A binder for this DUF4143 domain-containing protein from Sulfolobaceae has to cover a largely helical surface where greasy and aromatic side chains lie among charged ones. The chemical problem is to bury the former without crowding the surface or stranding the latter away from water.

Target sequence: MEKLFIIRTFRKREKGGKTNYRSLKKVYFIDPFFFRVMKIYSVGKDVDDNEIPLIIEGIVGEHLAREYKEVGYLHFKSGKEVDFSVGNVKVEVKWREKERKRYNNVNYVLTIDEFKKSDEQLTLPVSIFLYLISSNKTFYELT

Starting minibinder, 76 residues: QRRRISKETLRMMIKEVLRQVRKGKDSPIVRLLMSYVLAEFAAYEKVSKEDRKKIIELFESGDYEAMLEFILELIQ

Co-folded model of the target and the binder:
């Protein structure tokens, strides 16, 4: 599946930045065009709106993993999670309200179309974030 | 060991998103597809700083049709 550019998996990152290879894998579809074809072939329907946030998270994770090593999720003792951690950087995809608790002290909040900057947090559209990290492979603005 | 979709496939995907945008559709699926093609274009094609600035400016202004038309020209 990963060799076919269809899915990507992520494991938990521990304190100190190491990947916990015994943690549960989070599995994402990373190709929305393929996902649509599969849905139509298998179910005869297009993508549901409730599926879109999961696919957008997968696209974010895939593009982070193309550019950086040791990409994974964070899970805190409080039950709060962060979608992706890369080095010291925390990235949260806020495309819809999630049922799980969010860890709010993140560096990037990725949205549909909002731009907002505060002292230590940049909020910007997923599209722009992905464009920037994919087009500037040596660009350190994200760290 | 990055894998890329072919240039022809990416061009076809961009054209499909452009078709949806021209119909005035601004749905979650169109936003998802647009995010995907923009990211794949950035990973596939290096452009000048001027062209990159134009792409970002068109996105920020909400002129997604012009943006998609422009990147389609660049990928030829």
């Amino acid at each position: 599946m990963e060799k076919l550019f269809i899915i990507r998996t992520f494991r938990k990152r521990e304190k100190g930045g190491k990947t916990n290879y015994r943690s549960l894998k989070k599995v994402y579809f990373i190709d929305p065009f393929f996902f649509r074809v599969m849905k139509i072939y298998s179910v005869g329907k297009d993508v549901d709106d409730n599926e879109i946030p999961l696919i957008i998270e997968g696209i974010v994770g895939e593009h982070l993993a193309r550019e950086y090593k040791e990409v994974g999720y964070l899970h805190f003792k409080s039950g709060k999670e962060v979608d992706f951690s890369v080095g010291n950087v925390k990235v949260e995809v806020k495309w819809r309200e999630k049922e799980r608790k969010r860890y709010n002290n993140v560096n990037y909040v990725l949205t549909i179309d909002e731009f907002k900057k505060s002292d230590e947090q940049l909020t910007l559209p997923v599209s722009i974030f992905l464009y920037l990290i994919s087009s500037n492979k040596t660009f350190y603005e994200l760290t | 060991q990055r894998r890329r979709i072919s240039k022809e496939t990416l061009r076809m995907m961009i054209k499909e998103v452009l078709r949806q945008v021209r119909k005035g559709k601004d749905s979650p699926i169109v936003r998802l597809l647009m995010s995907y093609v923009l990211a794949e274009f950035a990973a596939y094609e290096k452009v000048s700083k001027e062209d990159r600035k134009k792409i970002i400016e068109l996105f920020e202004s909400g002129d997604y049709e012009a943006m998609l038309e422009f990147i389609l020209e660049l990928i030829q």

The binder's second helix runs across the site, with its third helix alongside. All structures here are computed, and every statement about binding is inferred from them without measurement. Each candidate is built on the best design so far, called the reference. Target residues are marked as such, and all others belong to the binder.

## Candidate 1

R4K+L33I+A42S+F59L alters one residue without a steady contact and three that pack: L33 against target P32, F33 and R36, A42 against target Y131 and S134, and F59 against target P125, S127 and I128. Predicted affinity decreases sharply. No reliable complex emerges, so the damage cannot be traced to one substitution.

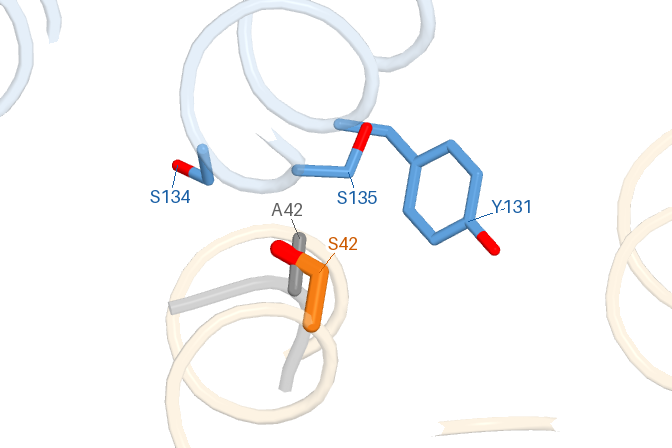
A42S beside target Y131, S134 and S135, with the old side chain gray, the new one orange and target residues blue. The close-ups each come from a single predicted structure, whose polar contacts are dashed; the text goes by what most predictions agree on, which may be fewer bonds.

## Candidate 2

In P28S+S35R+A42T+I56M, the original P28 grazes target D49 and I52, S35 rests on target S127, and A42 and I56 share target Y131. The result is a large decrease in predicted affinity, with placement uncertain. Arginine and threonine may crowd spaces that held smaller residues.

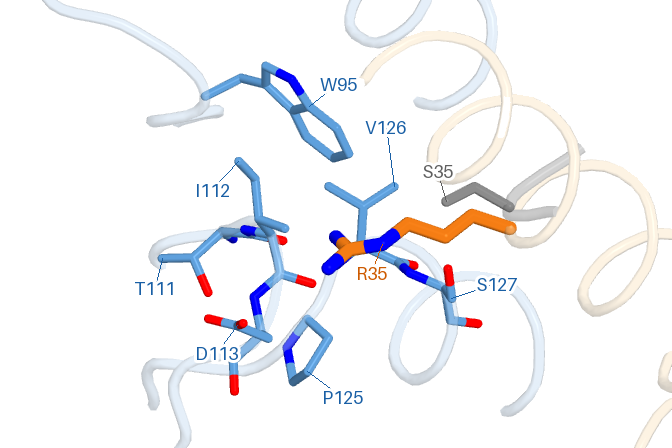
S35R overlaid on the reference pose, near target I112, D113, V126 and S127.

## Candidate 3

R3Y+A39G+A42G replaces an arginine that skims target F5 and removes two methyl groups, one against target H63 and L130, the other against target Y131 and S134. Predicted affinity increases greatly, and this becomes the reference.

The G39 backbone hydrogen-bonds to target H63 and S134, while G42 touches only lightly and Y3 finds no steady partner. Some contacts go, including the hydrogen bond from E40 to target H63. Glycine usually costs helix stability, but here it may let the backbone approach more closely.

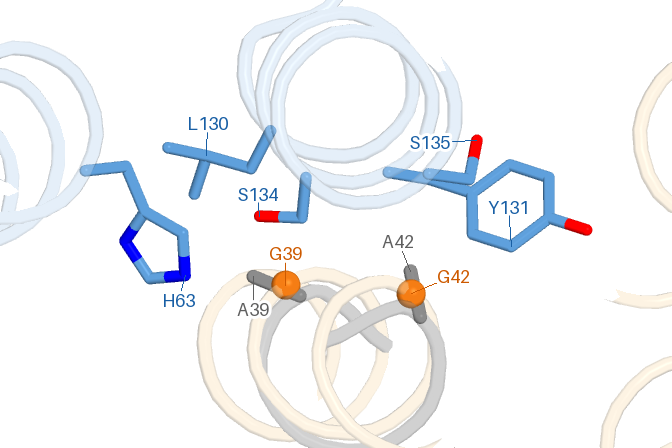
A39G and A42G with target H63, L130, Y131 and S134.

## Candidate 4

L38A+F59Y+E60N changes L38, on target S127, F59, on target F115, P125, S127 and I128, and E60, on target F115. Predicted affinity decreases steeply. Y59 gains a hydrogen bond to target S127 but leaves target F115, and G39 loses its bond to target H63. The new polar contact may not repay the lost packing.

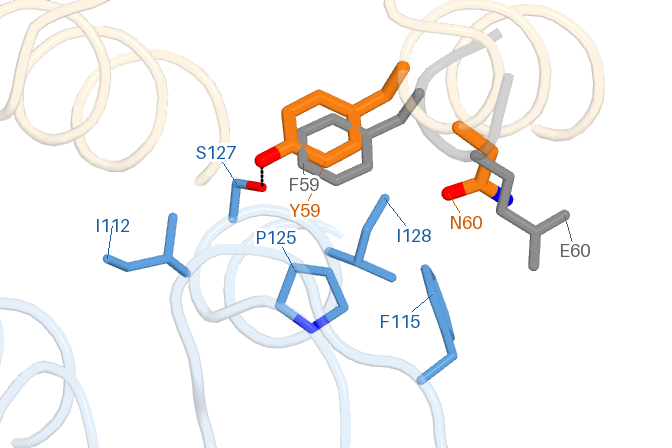
F59Y and E60N with target F115, P125, S127 and I128.

## Candidate 5

R4Q+M13F+Y36F+G39V involves R4, bonded to the backbone of target F5, M13 and Y36, which both cover target F33, and the hydrogen-bonding G39. A large decrease in predicted affinity follows, and the model cannot settle on a pose. Branched valine plausibly obstructs the close approach at 39.

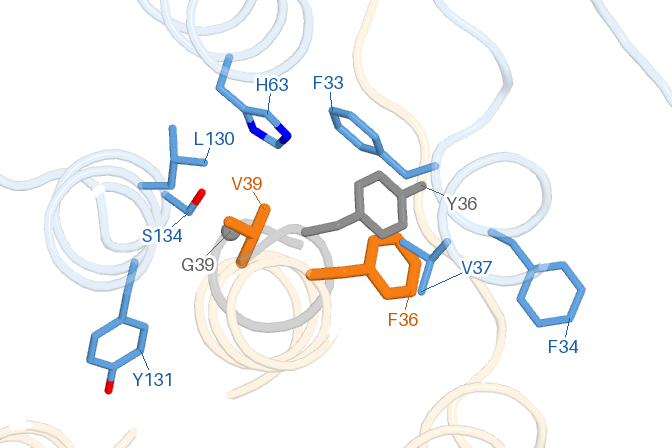
Y36F and G39V near target F33, H63, L130 and S134.

## Candidate 6

Q1K+E40Q+F41L changes an unengaged terminus, the salt bridge from E40 to target R66, and the ring against target Y131. Predicted affinity decreases. L41 still packs there, but neutral Q40 only brushes target H63 and R66, and G39 loses its bond to target H63. The missing charge pair is a likely contributor.

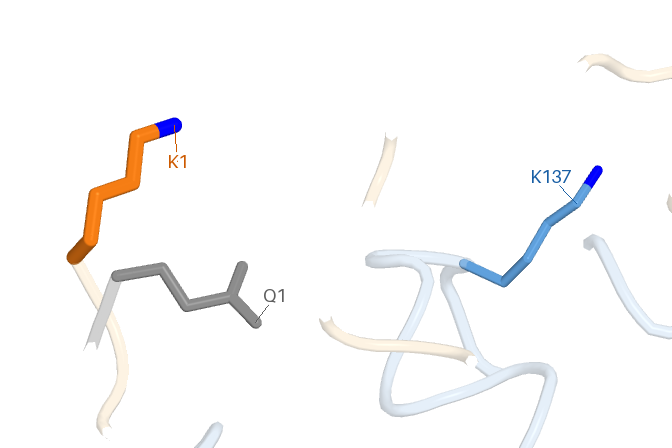
Q1K with target K137.

## Candidate 7

L33I+V37N+E40M+A43V replaces two residues on target F33, the acid paired with target R66, and an alanine lightly touching target R66 and S134. Predicted affinity decreases heavily, leaving no trustworthy structure. Putting an amide against an aromatic ring while removing a salt bridge could explain this.

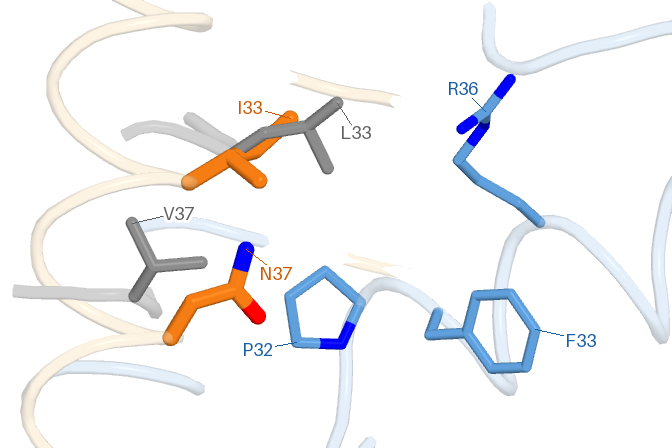
L33I and V37N with target P32, F33 and R36.

## Candidate 8

G39Q+G42I+E60W enlarges both glycines, which lie by target S134, and the glutamate on target F115. The decrease in predicted affinity is large and the binding mode unresolved. As with candidate 5, added bulk may hold the second helix off the surface.

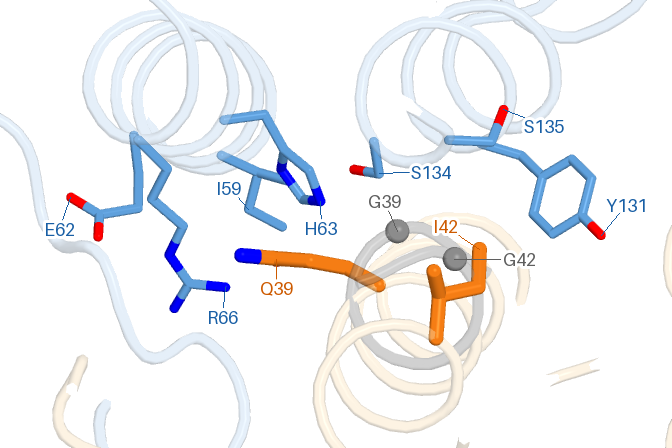
G39Q and G42I near target H63, R66, Y131 and S134.

## Candidate 9

R4Q+L32D+A43M+I55L includes the leucine nestled among target P32, I52, I55 and I56. R4 contacts target F5, A43 grazes target R66, and I55 lies on target Y131. Predicted affinity decreases drastically, without a dependable pose. Burying a carboxylate among nonpolar side chains is the most obvious suspect.

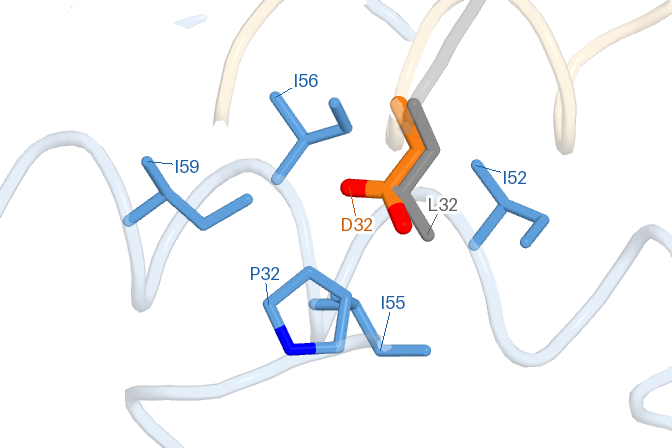
L32D with target P32, I52, I55, I56 and I59.

## Candidate 10

R4I+R31H+A43D+R52Y alters A43, near target R66, and three arginines. R4 meets target F5, R31 pairs with target D113, and R52 packs on target Y131 and L132 while hydrogen-bonding to target N136. Overall, predicted affinity decreases.

Y52 extends the packing to target K137 and L142, and D43 pairs with target R66, though close to the like charge of target E67. I4 disengages and H31 lacks the salt bridge. Those costs may outweigh the gains.

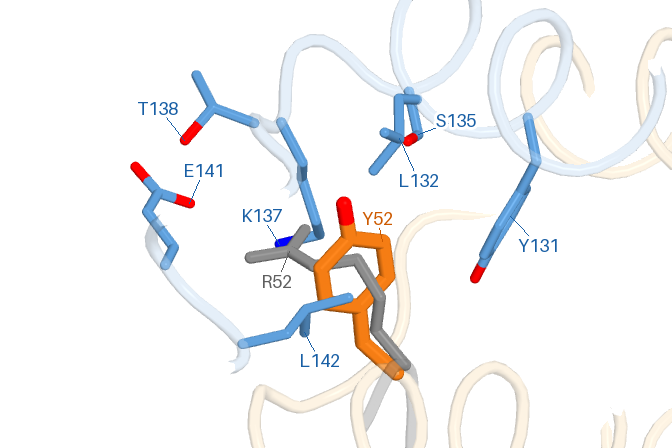
R52Y with target Y131, L132, K137 and L142.

## Candidate 11

R4Q+L32Q+F59L modifies the contact with target F5, the leucine in the target's isoleucine cluster, and the ring on target F115, P125, S127 and I128. Predicted affinity is essentially unchanged, and the reference stays.

The binder shifts, with Q32 hydrogen-bonding to the backbone of target I55 and I56 and L59 keeping only target I128. Neutral glutamine apparently finds polar partners in a different arrangement, which says little about its fit in the original one.

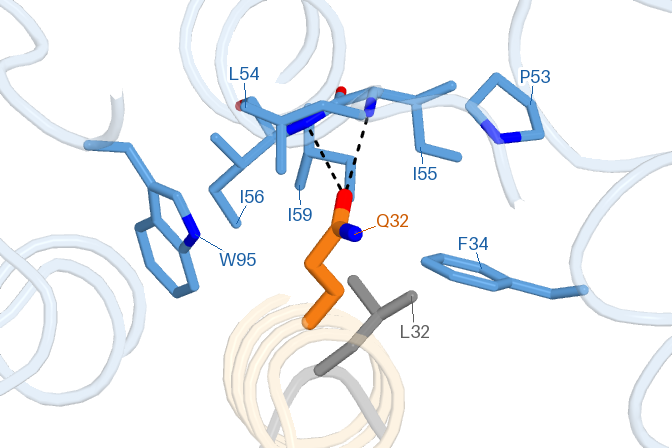
L32Q with target L54, I55, I56 and W95.

## Candidate 12

In M13E+A43R+V47T+K53R, the outgoing M13 lies on target F33, A43 and V47 skim target R66 and Y131 respectively, and K53 has no steady partner. Predicted affinity increases, so all four are carried forward.

The T47 hydroxyl offers a plausible gain, as this residue now hydrogen-bonds to target Y131. Y3 also bonds to target D31, although G39 releases target H63. E13 and R43 both pack but sit near like charges, target D31 and R66, so neither is clearly helpful.

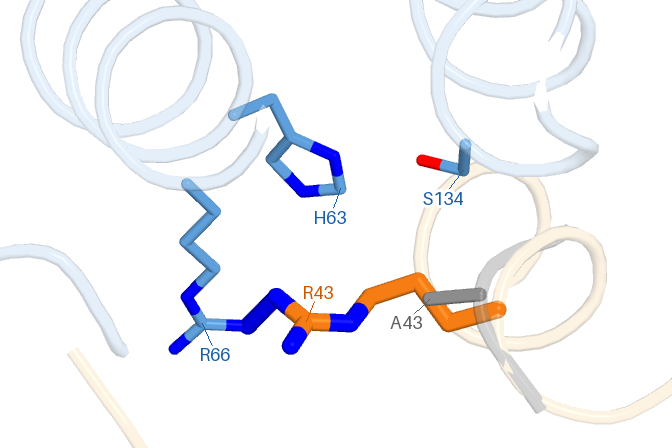
A43R with target H63, R66 and S134.

## Candidate 13

P28R+R31K+L33F+R52A changes P28, on target D49, R31, paired with target D113, L33, on target P32 and F33, and R52, which packs on target Y131 and L132 near the positive target K137. Again predicted affinity increases, giving a new reference.

R28 forms a salt bridge with target E97, K31 preserves the one with target D113, and F33 also reaches target R36. A52 removes a repulsion and may make room, since the T47 backbone now bonds to target K137, and K49 and R53 reach target L142. The individual contributions cannot be separated.

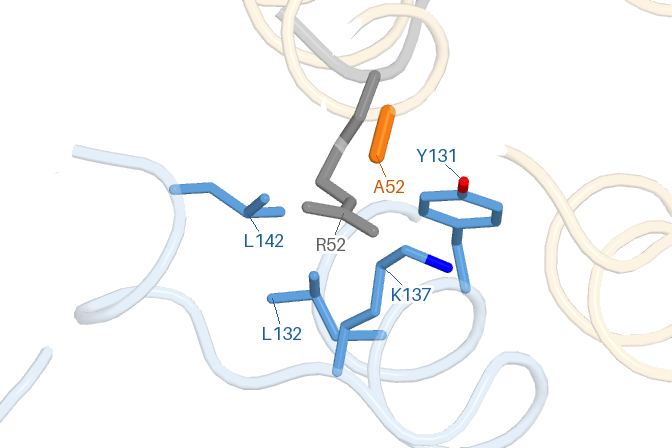
R52A with target Y131, L132, K137 and L142.

## Candidate 14

R2L+L32I+K49Y replaces an unengaged arginine, the leucine in the isoleucine cluster, and the lysine on target L142. Predicted affinity decreases. L2 and Y49 find target R66 and K137 respectively, but I32 retains only target I52 and R28 loses its salt bridge. Branching next to the backbone may fit this hollow poorly.

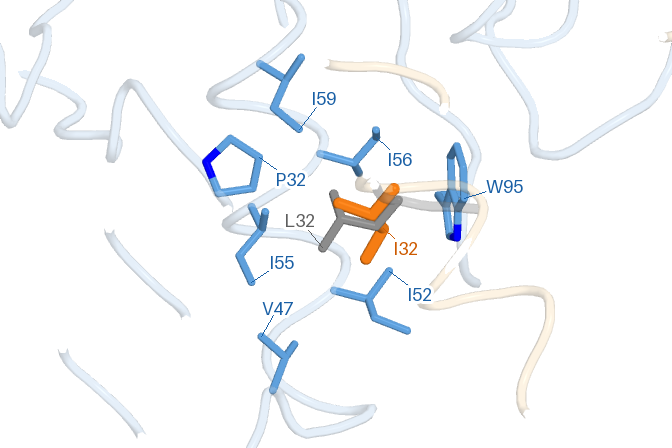
L32I with target P32, I52, I55 and I56.

## Candidate 15

R28K+L32F+A52V changes the partner of target E97, the same leucine, and the alanine against target Y131, K137 and L142. The outcome is a decrease in predicted affinity. F32 adds target W95, but K28 forms no salt bridge and V52 keeps only target Y131. T47 and K49 also lose their holds on target K137 and L142, suggesting that valine props this edge open.

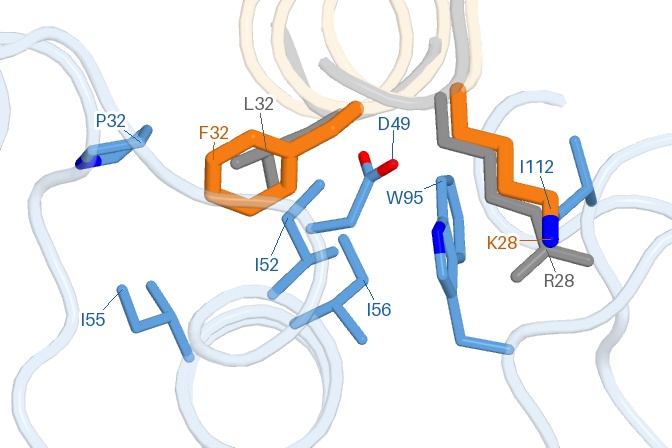
L32F and R28K near target P32, I52, I56, W95 and I112.

## Candidate 16

L32V+M34N+T47W+E60F substitutes that leucine, a methionine grazing target S127, the threonine bonded to target Y131 and K137, and the glutamate on target F115. Predicted affinity decreases severely, and no convincing complex forms. Valine may underfill the hollow, while tryptophan gives up the threonine hydroxyl.

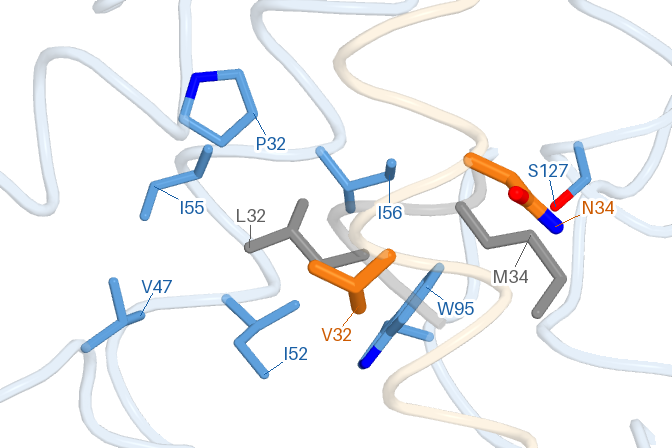
L32V and M34N overlaid on the reference pose, near target I52, I55, I56 and S127.

## What the predictions favor

The best design is candidate 13, which also carries the substitutions from candidates 3 and 12. Its interface is modelled with confidence, and its predicted affinity is far above the starting design's.

Final sequence: QRYRISKETLRMEIKEVLRQVRKGKDSRIVKLFMSYVLGEFGRYEKTSKEDARKIIELFESGDYEAMLEFILELIQ

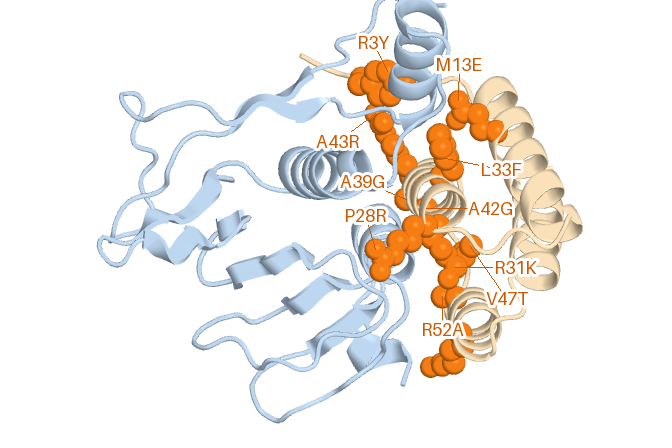
The whole final complex, with the target pale blue, the binder pale orange and side chains that differ from the start as orange spheres.

The predictions favor a nonpolar core on the second helix: leucine at 32 in the target's isoleucine cluster, and F33, Y36 and V37 around target F33. F41 and I55 cover target Y131, while I56 and F59 cover target F115 and I128. Glycine suits 39 and 42, where the helix passes target S134.

Around this core, the favored designs pair R28, K31 and E40 with target E97, D113 and R66 respectively. Hydrogen-bonding threonine at 47 and small alanine at 52 suit the edge formed by target Y131, K137 and L142.

The predictions argue against bulk at 39 and 42, a charge or a branch next to the backbone at 32, and giving up salt bridges for extra packing. Because substitutions always come in groups, these preferences are inferences about each position.